The starting design is a 75-residue minibinder that lies across the helices of its target and pairs with a strand near the target's C-terminus. The target is an RNA polymerase sigma-70 region 2 domain-containing protein from an unclassified Thermotoga.

Target sequence: MKSRTERNELFMKYIPLMRSTASRFWKKYKKKIMSYEDLYQTICYLFLYAYELWDPERGKFGPHLKNVLEYKLKAMMKGEKAPRSKEYPFSFLKPKYTLKEEVG

Starting design: QDIADDVEALRVDRKNATLTVKFKGKEQTVPWDPGSGSLAPISSKAKHRVFLVRVKDPKTGKTYPIVIPIKIEKQ

Structure prediction before any mutation:
Amino acid sequence: MKSRTERNELFMKYIPLMRSTASRFWKKYKKKIMSYEDLYQTICYLFLYAYELWDPERGKFGPHLKNVLEYKLKAMMKGEKAPRSKEYPFSFLKPKYTLKEEVG
Amino acid sequence: QDIADDVEALRVDRKNATLTVKFKGKEQTVPWDPGSGSLAPISSKAKHRVFLVRVKDPKTGKTYPIVIPIKIEKQ
């Protein structure tokens, strides 16, 4: 049921929600946020976190994602000045790939 | 069966904002984040990034969205 192919398609489907959420939190909390790019990347990681936690038998992904984004971002703004280090939320998601950056 | 599992990330190029992947035996160099307006090149010093790319199946011509969290090392 859950798969990376499904996850990636859901990511594409919910880009508008993620962008809307980023815009809304940026406007309200930008004094606490390092940059718009950092906020959007945090939201992308929260998407991956939400997908990992999602139980399809308990509900649909859309409402689940919306709740995770709202809850986690609000908590971060209450307890943190900005999305934490560049490794947050990386402690919950271990990337399969480590690549060297090419400076073209 | 899971097409995304067949995608292997090989290289990231920040200046040109591309990711090189191998899919079904063929290398492709594809732009980052084609659906959201580009941050190419990315100016962030973040060591971890989520990449969105579209990868083409060489046999069918069909494209697939691929979301890949990657740790990027300088040097």
């Amino acid at each position: 049921m859950k798969s990376r192919t499904e996850r990636n398609e859901l990511f594409m489907k919910y880009i508008p929600l993620m962008r809307s959420t980023a815009s809304r939190f940026w406007k309200k909390y930008k004094k606490k946020i390092m940059s718009y790019e950092d906020l959007y990347q945090t939201i992308c990681y929260l998407f991956l976190y939400a997908y990992e936690l999602w139980d399809p038998e308990r509900g649909k992904f859309g409402p689940h994602l919306k709740n995770v984004l709202e809850y986690k971002l609000k908590a971060m703004m209450k307890g943190e000045k900005a999305p934490r280090s560049k490794e947050y939320p990386f402690s919950f998601l271990k990337p399969k790939y480590t690549l060297k950056e090419e400076v073209g | 069966q899971d097409i995304a599992d067949d995608v292997e990330a090989l290289r990231v190029d920040r200046k040109n904002a591309t990711l090189t992947v191998k899919f079904k035996g063929k290398e492709q160099t594809v732009p980052w984040d084609p659906g959201s307006g580009s941050l190419a090149p990315i100016s962030s010093k973040a060591k971890h990034r989520v990449f969105l790319v579209r990868v083409k199946d060489p046999k069918t011509g069909k494209t697939y969205p691929i979301v890949i969290p990657i740790k990027i090392e300088k040097q």

All structures and binding outcomes here are computed predictions, and none has been checked by experiment.

Binder Val50, Leu52, Pro65, Val67 and Pro69 cover a helical surface that includes target Phe11, Met12, Cys44, Tyr45 and Leu48. Binder Lys71 and Glu73 pair through their backbones with target Tyr97, Leu99 and Glu101, while the binder's N-terminal loop rests on target Arg4 and Thr5.

The first design carries P69Y, at a strand proline that contacts target Tyr45 and Leu48. Computed binding goes up, and this becomes the running best. The tyrosine keeps both contacts, reaches target Leu93, Lys94 and Pro95, and forms a backbone hydrogen bond with Lys96. The gain probably reflects both the larger ring and the backbone NH that proline lacks.

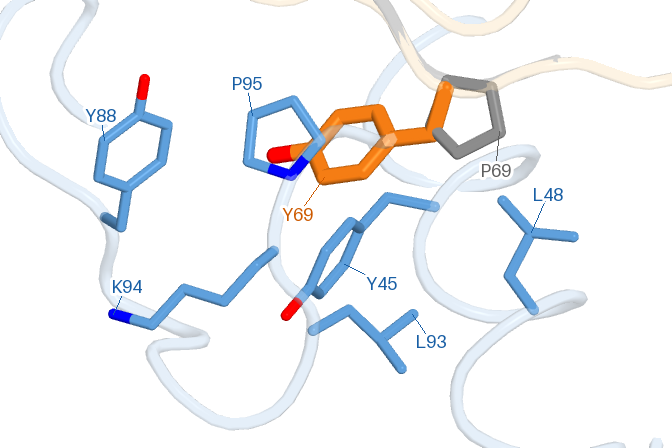
P69Y, with the old side chain in gray, the new one in orange, and target residues including Tyr45, Leu48 and Pro95 in blue. Dashes in these pictures mark polar contacts in a single prediction; the text follows the consensus of the predictions, so the two can differ.

S36F replaces a loop serine that grazes target Arg19. Computed binding goes down sharply, and the binder can no longer be placed reliably. The loop may not accommodate a bulky side chain here.

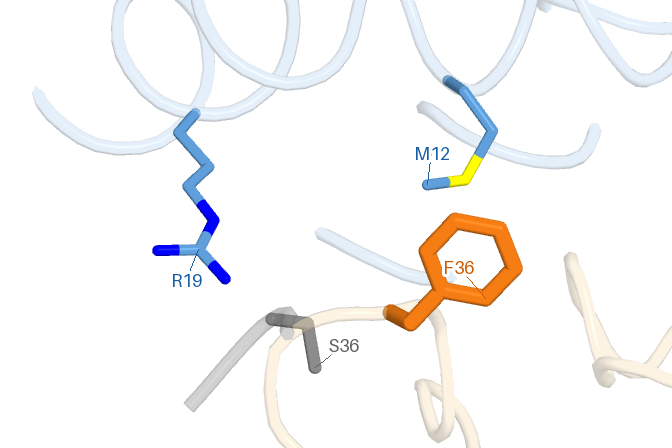
S36F laid onto the earlier design's pose, with target Met12 and Arg19.

The next design combines D5E, A46S and V50A. Binder Asp5 forms a salt bridge with target Arg4, Ala46 has no stable partner, and Val50 sits against target Cys44 and Leu48. The result is a large drop in computed binding. No dependable pose emerges; lost hydrophobic packing at position 50 is a plausible cause, but the mutations cannot be separated.

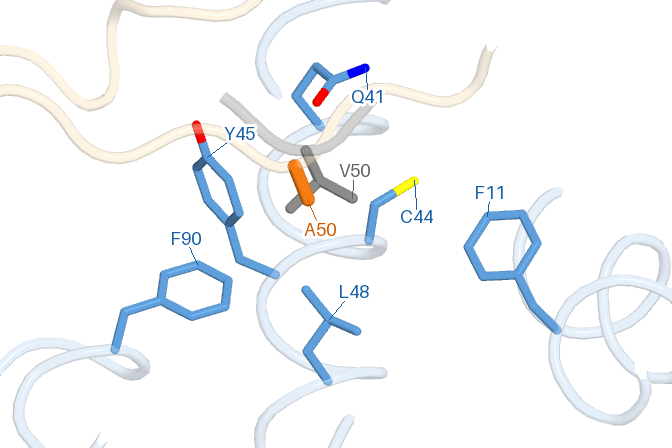
V50A among target Gln41, Cys44, Tyr45 and Leu48.

D13N and A46R change an aspartate lying near the like-charged target Glu102 and the unengaged loop alanine. Computed binding rises, and both are carried forward. Asn13 hydrogen-bonds to target Glu102, while Arg46 forms a salt bridge with target Asp38 and leans on Gln41. Relief of repulsion and the new charge pair could each contribute.

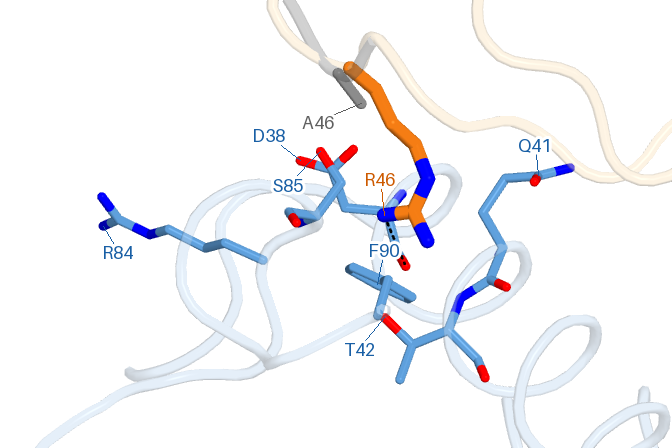
A46R with target Asp38, Gln41 and Thr42.

I3P, P41S and K45R alter three loop residues, of which only Ile3 brushes the target, at Thr5. With these, computed binding goes up, and all three join the running best. The new residues only skim target Thr5, Glu37 and Lys86, respectively, but binder Ile42 now settles against target Glu37 and Gln41. The benefit may be indirect, through loop shape.

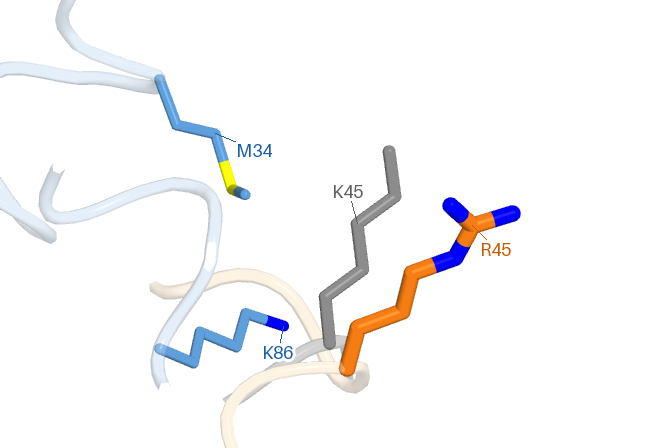
K45R with target Met34 and Lys86.

Another design makes S41D, I42T and R46Y. Ser41 skims target Glu37, Ile42 rests on Glu37 and Gln41, and Arg46 engages target Asp38, Gln41 and Thr42. Computed binding falls steeply. Thr42 of the binder has no lasting contact and Tyr46 hardly reaches target Asp38, although binder Arg49 gains a salt bridge to Glu37. Lost packing, the lost Arg46 charge pair and an added acid beside an acidic patch may all count.

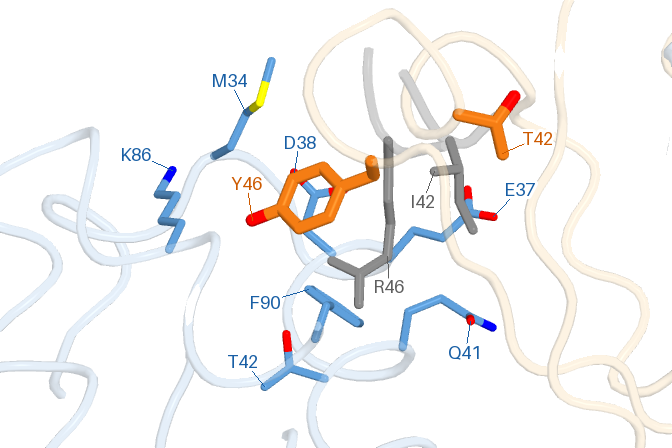
R46Y and I42T with target Glu37, Asp38, Gln41 and Thr42.

L39A and V50I modify a leucine touching target Gln41 and the valine against target Cys44 and Leu48. This pair sends computed binding far down. Ile50 adds a contact with target Tyr45, but binder positions 39 and 42 both leave Gln41. A loosened loop or crowding at position 50 could be responsible.

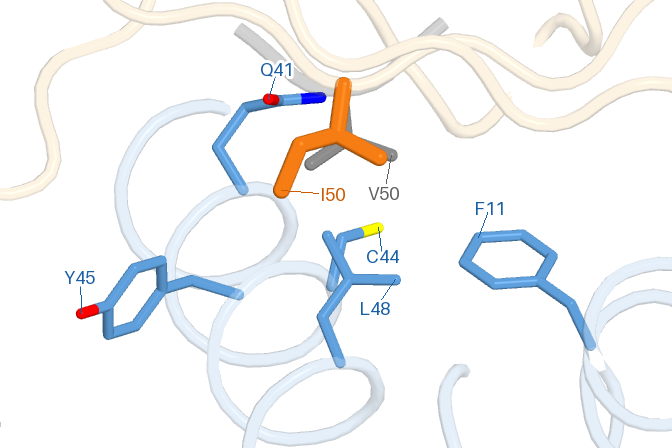
V50I with target Cys44, Tyr45 and Leu48.

R54D reverses the charge of a strand residue lying on target Met12. Computed binding goes down markedly. The aspartate loses that contact, and binder Pro34 and Gly35 lose backbone hydrogen bonds to target Arg19 and Tyr40. A short carboxylate probably cannot cover methionine as arginine's long chain does.

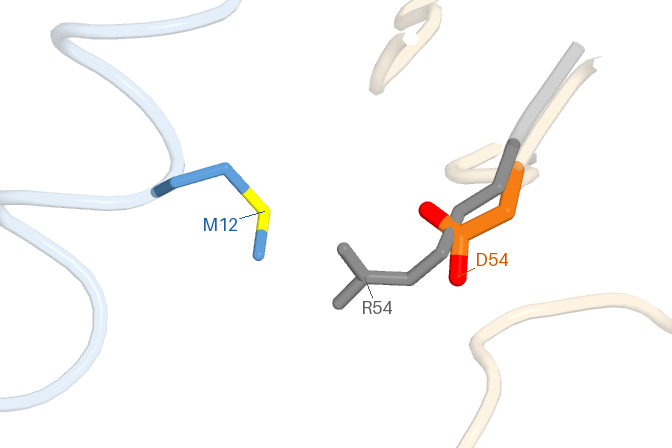
R54D beside target Met12.

P65V, V67E and Y69M fall along one strand. Pro65 contacts target Asn8, Glu9 and Met12, Val67 meets Arg7, Asn8 and Phe11, and Tyr69 bridges the target's Tyr45 and Pro95. Computed binding drops heavily, with no trustworthy pose. Placing a charge against Phe11 and removing the aromatic ring are both possible causes.

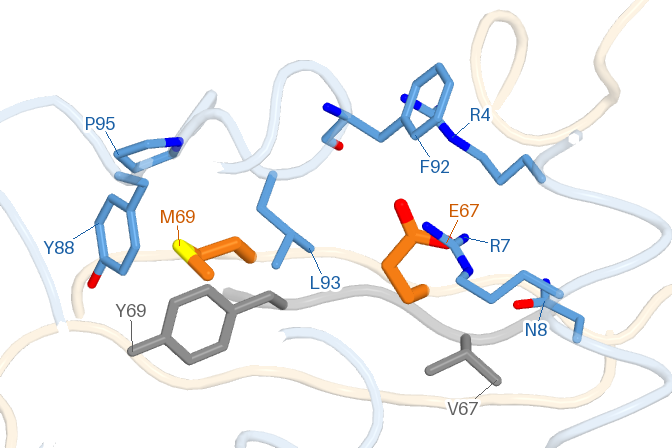
Y69M and V67E with target Arg7, Asn8, Leu93 and Pro95.

A9R enlarges a strand alanine that sits against target Tyr97. A large fall in computed binding follows. The arginine finds no stable partner, and binder Asp2 loses its hold on target Thr5. A methyl group seems to fit beside this ring better than a long, charged chain.

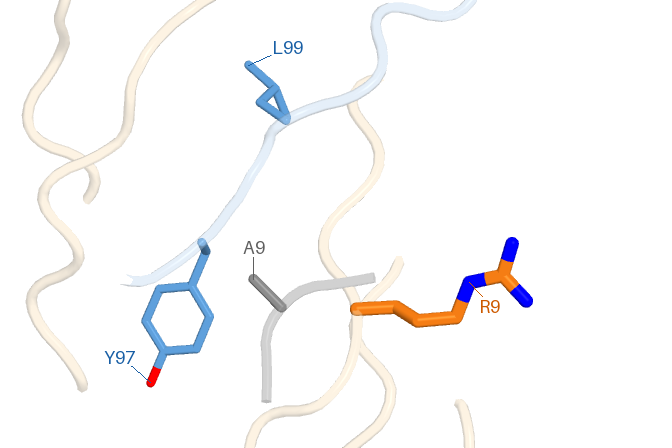
A9R with target Tyr97 and Leu99.

K71Y replaces a lysine that touches target Pro95 and Thr98 and pairs by backbone with Tyr97 and Leu99. Computed binding goes down substantially. The tyrosine retains all these interactions, so the contacts do not explain the loss.

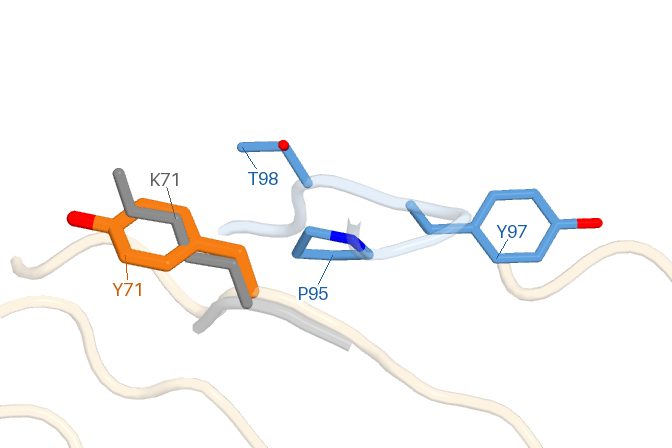
K71Y with target Pro95, Tyr97 and Thr98.

A4M, R14Q and P34Q come together. Ala4 rests on target Arg4 and Thr5, Arg14 forms a salt bridge with target Glu101, and the Pro34 backbone bonds to target Arg19. Computed binding ends far below the running best. Met4 and Gln34 preserve the old contacts, whereas Gln14 trades the salt bridge for a hydrogen bond and binder Asn13 loses its bond to target Glu102. Weaker pairing with these acids is one possible explanation.

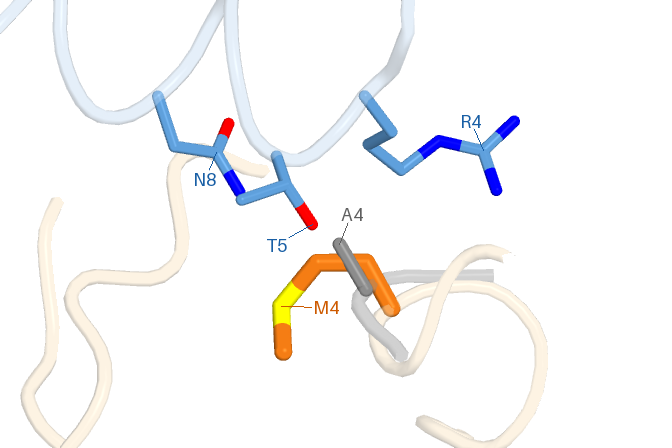
A4M with target Arg4, Thr5 and Asn8.

L19M changes a strand leucine in marginal contact with target Leu99. Computed binding declines sharply. The methionine has no consistent contact, the binder shifts, and its residues 7 to 9 release target Tyr97. Leu19 may support the interface from within the fold.

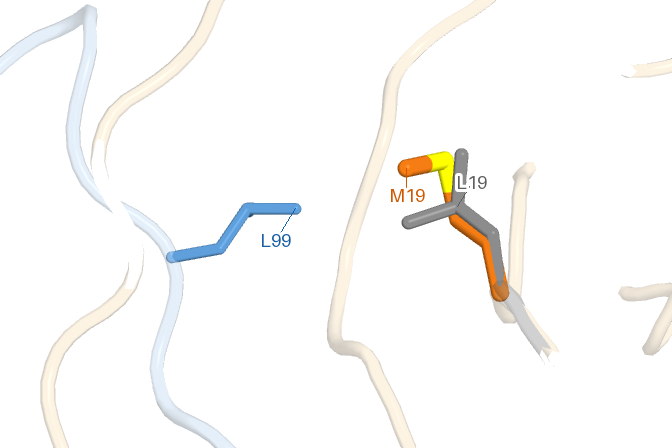
L19M near target Leu99.

E73A trims a glutamate that lies against target Thr98 and pairs by backbone with Leu99. Computed binding is essentially unchanged, and the running best keeps Glu73. The alanine preserves the backbone bond and touches target Lys100, suggesting that the main chain does most of the work here.

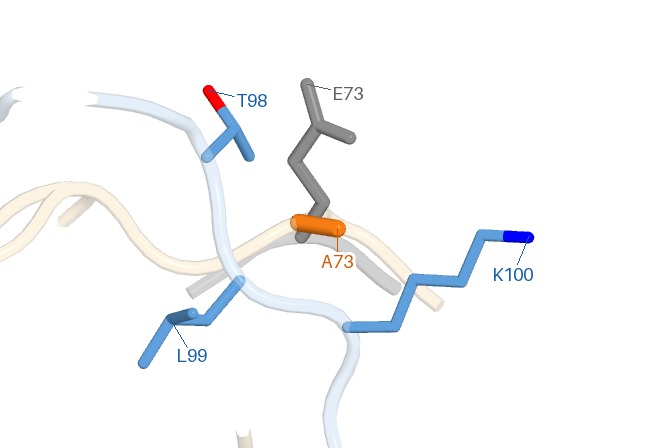
E73A with target Thr98, Leu99 and Lys100.

G37F adds a ring at a loop glycine that just reaches target Tyr40. Computed binding goes a long way down. The phenylalanine contacts target Tyr36, but binder Pro34 and Gly35 lose their backbone bonds to target Arg19 and Tyr40. Glycine's flexibility may be what allows those bonds.

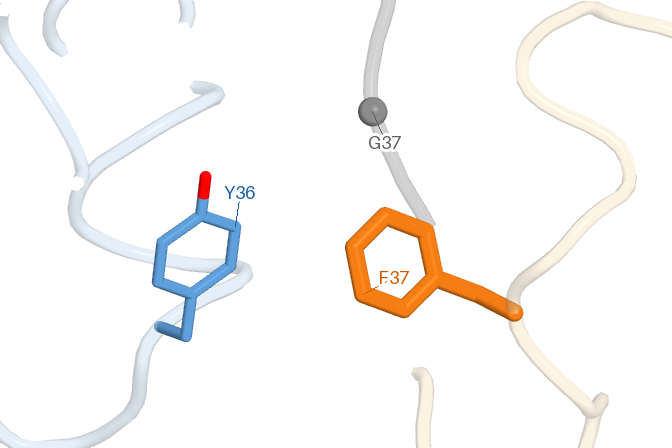
G37F with target Tyr36, the old binder laid onto the new pose.

A4E and S36L replace the alanine on target Arg4 and Thr5 and a serine whose backbone now bonds to target Gln41. Together they lower computed binding greatly. Glu4 gains salt bridges to target Arg7 and Lys96, and Leu36 meets target Tyr40, yet the loop's bonds to Gln41 and Arg19 disappear. As with S36F, bulk at position 36 may be costly, though Glu4 could also contribute.

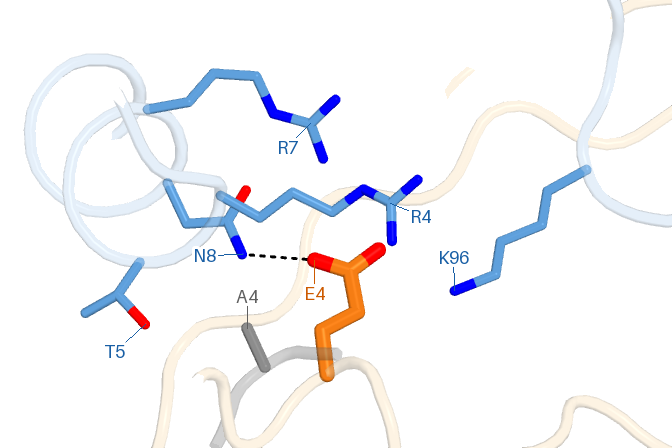
A4E with target Arg4, Arg7, Asn8 and Lys96.

G35W substitutes a glycine whose backbone bonds to target Tyr40. Computed binding goes down steeply. The tryptophan only brushes target Arg19 and Tyr40, and the backbone bonds from binder positions 35 and 36 are lost. The large side chain probably distorts the loop.

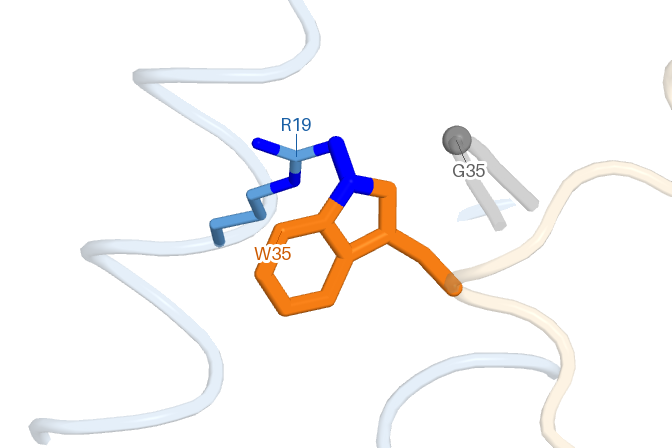
G35W with target Arg19, the old binder laid onto the new pose.

The best design overall carries I3P, D13N, P41S, K45R, A46R and P69Y. Its computed binding is far above that of the starting design, and its interface is predicted with confidence.

Final design: QDPADDVEALRVNRKNATLTVKFKGKEQTVPWDPGSGSLASISSRRKHRVFLVRVKDPKTGKTYPIVIYIKIEKQ

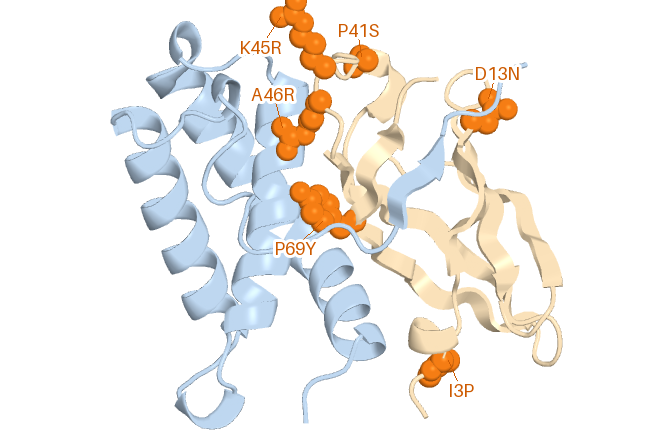
The final complex, with the target in pale blue, the binder in pale orange and the side chains that differ from the start as orange spheres.

Against this target, the predictions favor a binder whose strands cover the helices with nonpolar side chains at positions 50, 52, 65 and 67 and pair with the target backbone through positions 69 to 73. Tyrosine at 69 is the one gain isolated by a single mutation. The predictions also favor keeping a small Ala9, Leu19, and the long side chains of Arg54 and Lys71, whereas position 73 tolerates alanine.

Near the target's acidic residues, the favored pattern is a neutral amide at binder position 13, arginine at 14 and 46, and isoleucine at 42, although this evidence comes from combined mutations. The models disfavor bulky side chains at binder positions 35 to 37, and new side-chain contacts that come at the expense of that loop's backbone hydrogen bonds.